# Varying a nanobody against a TfoX C-terminal domain-containing protein

A phenylalanine just past the end of a helix marked this site on the target, a TfoX C-terminal domain-containing protein. The binder facing it was a nanobody.

Target sequence: MNDELLNLKNLGKTSTQWLHAVGIHSATDLRRLGSVGAYRAVRARGFRASKVLLYAIEGALLDVHWNELSPDHKAALLGELETFPVRNKS

Starting nanobody: QLQLVESGGGLVQAGGSLRLSCTASGSAYYMGWFRQGPGKEREFVAYIRVLTGTIYYADSVKGRFTISRDNAKNTLYLQMNSLKSEDTAVYYCAAGYVLGGTPKPVWGKGTRVTVSS

Predicted structure:
């Protein structure tokens, strides 16, 4: 089975299954929603994703390993998540 | 230290349009708009992730409001069409910056929008 998301850095079987479950099936879909948007969708569905998933998606979109995100970059992601509440998923 | 300056607020009749601007003194990871109506809590309106251009809207404004950004001017716009009395609020610009420090938003002073019937 050729899963486009598995070709991205940082994403494995569990994370891609969660992304598929919320309607994210391609790198284009993931880029459209962004890391915070995708992470929100996964959490809103009821999956207990940790903040590591947020960093993993950000890194996947930037083509870097998530542990290469700077501390300031990770802090900015958390600030974005806390500042802008969950949107309707419609 | 990032600074945000809003402008464009005013009085407009229901059904009308208004464009808000927010100029940032530097780069930010995200920029967006909140609003606080009379007797209400501050609520999310829209925001953009600067790096990717990804845009998010609150359901109450989707289809009526358009957020955009001029990269060269570090300026965020909110085009508000088909305005309703419930859109009456002080509109606040918010941004998160890249340069070191605690991850919290920076807020503008706000610009008042009043929609009359």
């Amino acid at each position: 089975m050729n899963d486009e998301l598995l070709n991205l850095k940082n994403l494995g079987k569990t994370s891609t299954q969660w992304l598929h479950a919320v309607g994210i099936h391609s790198a284009t879909d993931l880029r459209r929603l962004g890391s915070v948007g995708a992470y929100r969708a996964v959490r809103a569905r009821g999956f207990r994703a940790s903040k590591v998933l947020l960093y993993a998606i950000e890194g996947a979109l930037l083509d870097v390993h998530w542990n290469e995100l700077s501390p300031d970059h990770k802090a900015a992601l958390l600030g974005e998540l806390e500042t802008f509440p969950v949107r309707n998923k419609s | 230290q990032l600074q945000l300056v809003e402008s464009g607020g005013g009085l407009v009749q229901a059904g009308g349009s208004l464009r808000l601007s927010c100029t940032a003194s530097g780069s930010a990871y995200y920029m967006g708009w909140f609003r606080q109506g009379p007797g209400k809590e501050r609520e999310f309106v829209a925001y953009i992730r600067v790096l990717t251009g990804t845009i998010y809207y609150a359901d109450s404004v989707k289809g009526r409001f358009t957020i955009s950004r001029d990269n060269a001017k570090n300026t965020l716009y909110l085009q508000m069409n088909s305005l309703k009395s419930e859109d009456t609020a002080v509109y606040y610009c918010a941004a998160g910056y890249v340069l070191g420090g605690t991850p919290k938003p920076v807020w503008g002073k706000g610009t008042r929008v009043t929609v009359s019937s």

Residues are numbered sequentially along each chain, without an antibody scheme. At the start, binder Tyr30, Phe34, Phe44 and Tyr47 surrounded that phenylalanine, target Phe84. Nearby, target Glu80 formed a hydrogen bond with binder Tyr47 and a salt bridge with binder Arg49.

All structures here were predicted, and every binding outcome was computed from them rather than measured. Each step made one swap in the working design, meaning the best variant so far.

## 1. Proline 105 to threonine

Taken on its own, changing proline 105 to threonine appeared to favor predicted binding. Late in CDR3, the third binding loop, the proline had rested against target Thr83. Threonine brought a hydroxyl and formed a hydrogen bond with that residue. Binder Val98 also gained contact with target Asp72 and Ala76, and binder Pro103 with target Gly79, suggesting a better-seated loop. The swap was kept.

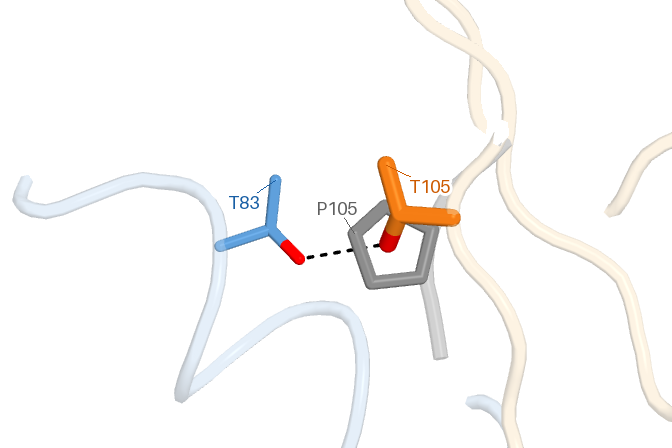
Proline 105 to threonine beside target Thr83, with the old side chain gray, the new one orange and the target blue. In every panel, a dashed line is a polar contact in that particular model; the text goes by what most predictions agree on, which may be fewer bonds.

## 2. Threonine 54 to aspartate

Predicted binding after changing threonine 54 to aspartate was better than that of the working design. In CDR2, the threonine had only grazed target Arg31, Arg32, Leu33 and Gly34, and aspartate brushed Arg31 alone. Binder Tyr56 traded a hydrogen bond to the backbone of target Leu33 for contact with Gly34. A negative charge may suit the neighboring target arginines, although no salt bridge appeared. The swap was carried forward.

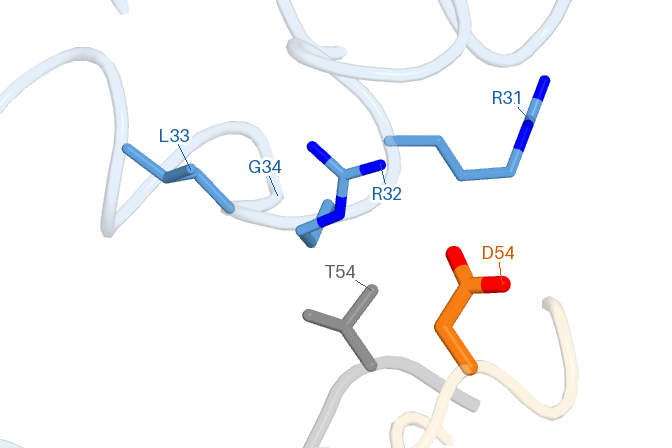
Threonine 54 to aspartate, with target Arg31, Arg32, Leu33 and Gly34.

## 3. Tyrosine 47 to tryptophan

Once the swap of tyrosine 47 to tryptophan was introduced, the modelled interaction weakened. At the edge of CDR2, both residues hydrogen-bonded to target Glu80 and lay against Glu80 and Phe84. However, binder Tyr30 and Phe34 lost contact with target Thr83, so the larger ring may have displaced its neighbors. Tyrosine stayed.

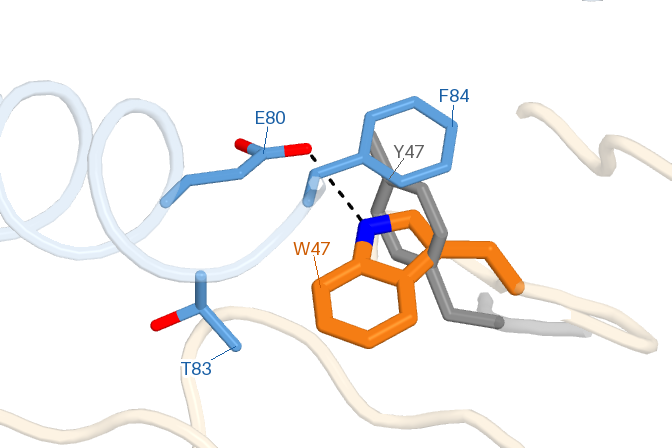
Tyrosine 47 to tryptophan, with target Glu80, Thr83 and Phe84.

## 4. Glycine 96 to valine

With the swap of glycine 96 to valine in place, predicted binding rose. This CDR3 glycine had made no lasting contact, whereas valine reached target Gly79 and Thr83. A helical glycine leaves room that a small branched side chain could plausibly fill. Binder Tyr30 also shifted from target Gly79 and Thr83 to touch Ala76 and hydrogen-bond with Glu80. Val96 joined the working design.

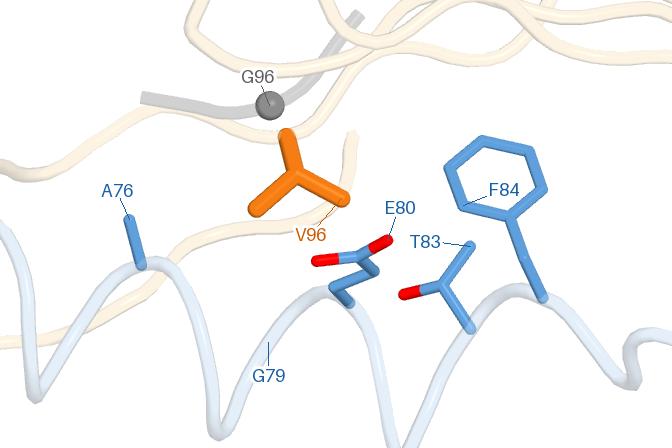
Glycine 96 to valine, with target Ala76, Gly79, Glu80, Thr83 and Phe84.

## 5. Glycine 32 to threonine

What changing glycine 32 to threonine did to predicted binding was reduce it sharply. The glycine, on the strand after CDR1, had lightly touched target Phe84. Threonine found no steady partner, and binder Phe44 lost that ring, although binder Tyr29 gained target His73. The added side chain probably intruded on space the ring needed. The swap was dropped.

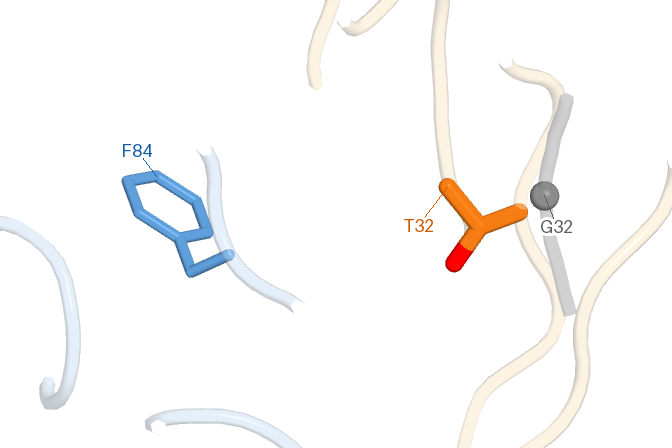
Glycine 32 to threonine, with target Phe84.

## 6. Tyrosine 47 to glycine

By itself, changing tyrosine 47 to glycine appeared to strongly disfavor modelled binding. Removing the side chain erased its hydrogen bond to target Glu80 and its packing against Glu80 and Phe84. Among other shifts, binder Tyr30 moved its hydrogen bond from target Glu80 to Arg87, and binder Arg49 came near that arginine's like charge. The tyrosine seemed to help organize its surroundings, and it was retained.

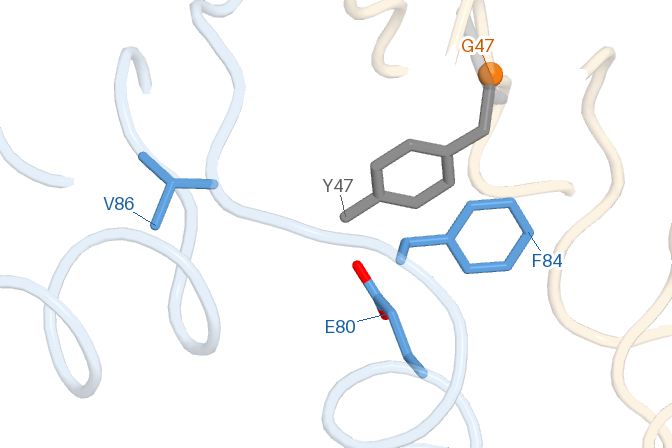
Tyrosine 47 to glycine, with target Glu80, Phe84 and Val86.

## 7. Tyrosine 47 to valine

Computed binding after changing tyrosine 47 to valine was far worse than that of the working design. Valine still met target Phe84 but gave up both packing and hydrogen bonding with Glu80. A short hydrophobic side chain apparently could not replace one that spanned both residues. The swap was set aside.

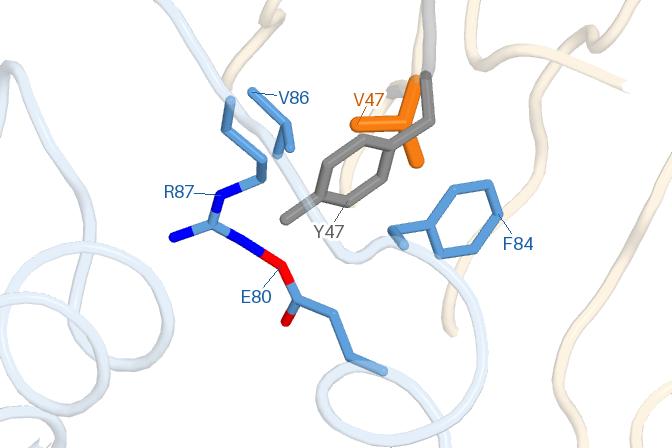
Tyrosine 47 to valine, with target Glu80, Phe84, Val86 and Arg87.

## 8. Methionine 31 to arginine

After the binder's swap of methionine 31 to arginine, the predicted interaction persisted essentially unaltered. At the end of CDR1, either residue only skimmed target Phe84, which may explain why a new charge mattered so little. Binder Tyr29 picked up target His73 without evident benefit. Methionine remained.

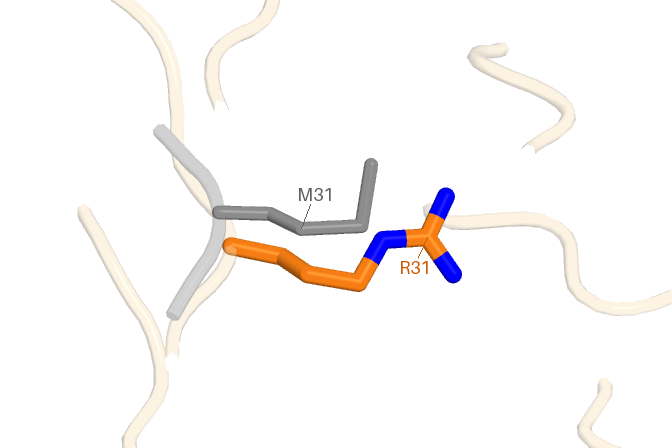
Binder methionine 31 to arginine, with no target residue close enough to draw.

## 9. Glycine 32 to arginine

With the swap of glycine 32 to arginine in place, predicted binding fell steeply. Glycine had sat at the fringe of target Phe84, but the variant could not be placed reliably on the target, so its contacts were unknown. A long, charged side chain plausibly had no room there. Glycine was kept.

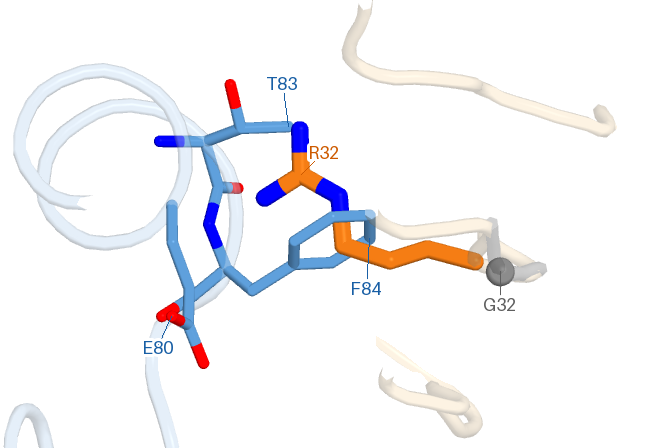
Glycine 32 to arginine, laid onto the earlier design's pose, with target Glu80, Thr83 and Phe84.

## 10. Tyrosine 30 to arginine

Changing tyrosine 30 to arginine did essentially nothing to predicted binding. This CDR1 tyrosine had touched target Ala76, Glu80 and Phe84 and hydrogen-bonded to Glu80. Arginine lost Ala76, kept the other two and formed a salt bridge with Glu80. Elsewhere, binder Arg49 and Ala94 gained target Ser35 and Phe84 respectively, while binder Val98 lost target Asp72. These changes may have cancelled out, and the swap was not adopted.

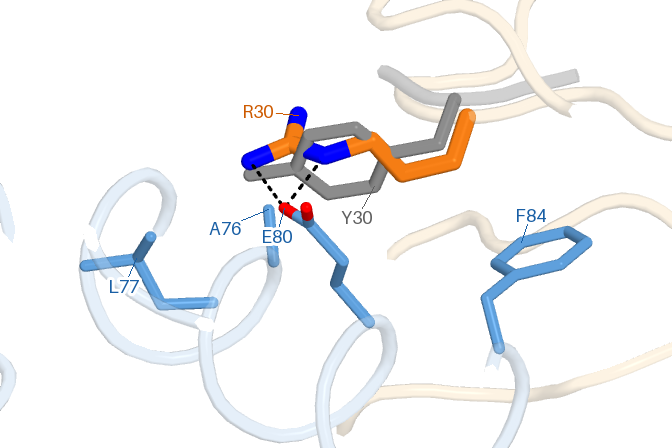
Tyrosine 30 to arginine, with target Ala76, Leu77, Glu80 and Phe84.

## 11. Alanine 94 to leucine

Taken alone, changing alanine 94 to leucine appeared neutral for computed binding. At the base of CDR3, alanine had scarcely reached target Phe84. Leucine pressed against it, as binder Val96 now did too, but binder Thr105 lost its packing with target Thr83. Extra hydrophobic contact in one place was perhaps paid for in another. Alanine stayed.

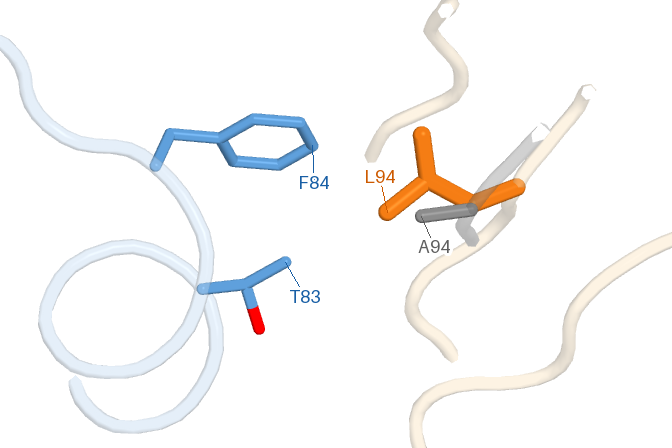
Alanine 94 to leucine, with target Thr83 and Phe84.

## 12. Tyrosine 30 to phenylalanine

Predicted binding after changing tyrosine 30 to phenylalanine was on par with that of the working design. The ring still lay against target Ala76, Glu80 and Phe84, and only the hydrogen bond to Glu80 disappeared. That bond probably added little, as can happen when water offers a hydroxyl an equally good partner. The working design kept tyrosine.

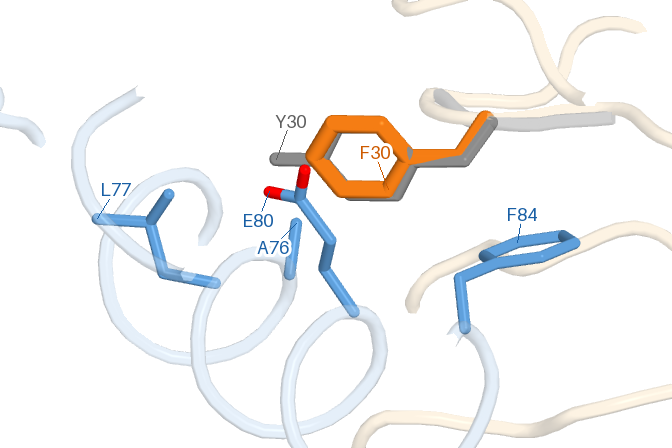
Tyrosine 30 to phenylalanine, with target Ala76, Leu77, Glu80 and Phe84.

## 13. Glycine 32 to glutamate

Once the swap of glycine 32 to glutamate was introduced, the modelled interaction weakened greatly. No dependable arrangement of the complex emerged to compare with glycine's light touch on target Phe84. Since neutral, positive and negative replacements had all fared badly, bulk seemed a likelier cause than charge. The swap was discarded.

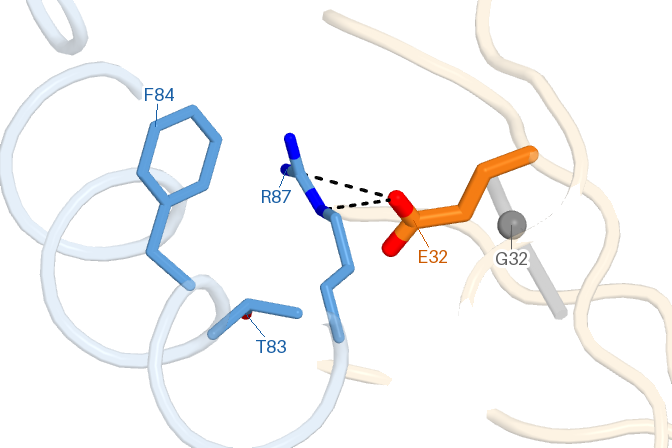
Glycine 32 to glutamate, with target Thr83, Phe84 and Arg87.

## 14. Proline 103 to alanine

With the swap of proline 103 to alanine in place, predicted binding stayed level. This CDR3 proline had leaned on target Ala75 and Gly79, whereas alanine made only glancing contact with them and with Ala76. The ring's packing therefore seemed dispensable, but alanine offered no advantage and was not carried forward.

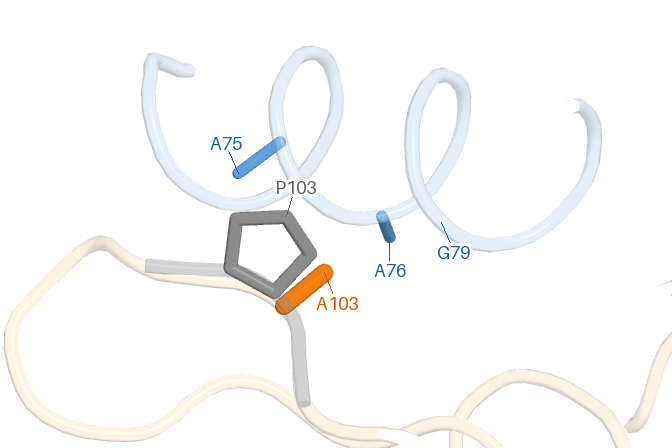
Proline 103 to alanine, with target Ala75, Ala76 and Gly79.

## 15. Tyrosine 47 to leucine

The predicted effect of changing tyrosine 47 to leucine was to reduce binding. Leucine preserved packing with target Glu80 and Phe84 but could not hydrogen-bond to the glutamate. Binder Tyr30 lost its own bond to Glu80, while binder Arg49 gained one to target Ser35. The setback was milder than with valine or glycine, suggesting that reach and hydrogen bonding both contributed. Tyrosine remained.

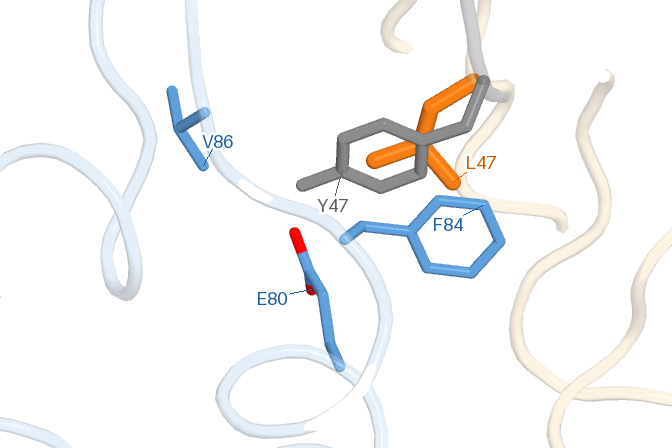
Tyrosine 47 to leucine, with target Glu80, Phe84 and Val86.

## 16. Proline 103 to methionine

On its own, changing proline 103 to methionine appeared to disfavor predicted binding. Methionine kept the contacts with target Ala75 and Gly79 and added Glu82, while binder Ala94 settled against target Phe84. These gains did not explain the decline. The swap was left out.

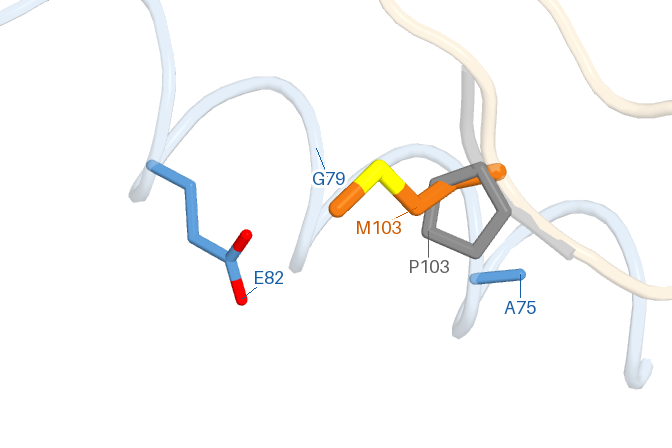
Proline 103 to methionine, with target Ala75, Gly79 and Glu82.

## The resulting design and the target's preferences

The best design combined proline 105 to threonine, threonine 54 to aspartate and glycine 96 to valine. It ranked far above the start in predicted binding, with moderate confidence in its modelled interface.

Final nanobody: QLQLVESGGGLVQAGGSLRLSCTASGSAYYMGWFRQGPGKEREFVAYIRVLTGDIYYADSVKGRFTISRDNAKNTLYLQMNSLKSEDTAVYYCAAVYVLGGTPKTVWGKGTRVTVSS

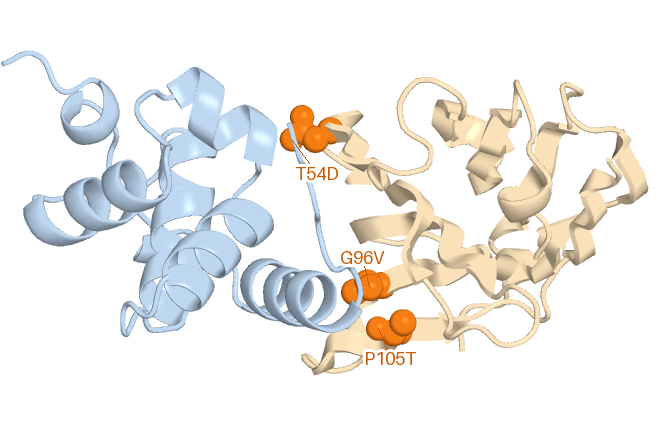
The whole final complex, with the target pale blue, the binder pale orange and side chains differing from the start as orange spheres.

The modelled interface centered on target Phe84 and Glu80. Binder Tyr30, Phe34, Phe44 and Tyr47 gathered around the phenylalanine, while binder Arg49 paired with target Glu58 and Glu80, although positions 34, 44 and 49 were never varied. The predictions favored tyrosine at binder position 47, apparently for its combination of fit and hydrogen bonding. Position 30 was more forgiving, accepting phenylalanine or arginine.

Around this center, the predictions favored a compact hydrophobic valine at binder position 96 against target Gly79 and Thr83, a hydrogen-bonding threonine at 105 beside Thr83, and an acidic aspartate at 54 near target Arg31. They gave no reward for leucine at 94. They argued against methionine at 103, against enlarging or trimming Tyr47, and strongly against adding a side chain at binder Gly32, where target Phe84 seemed to need the room.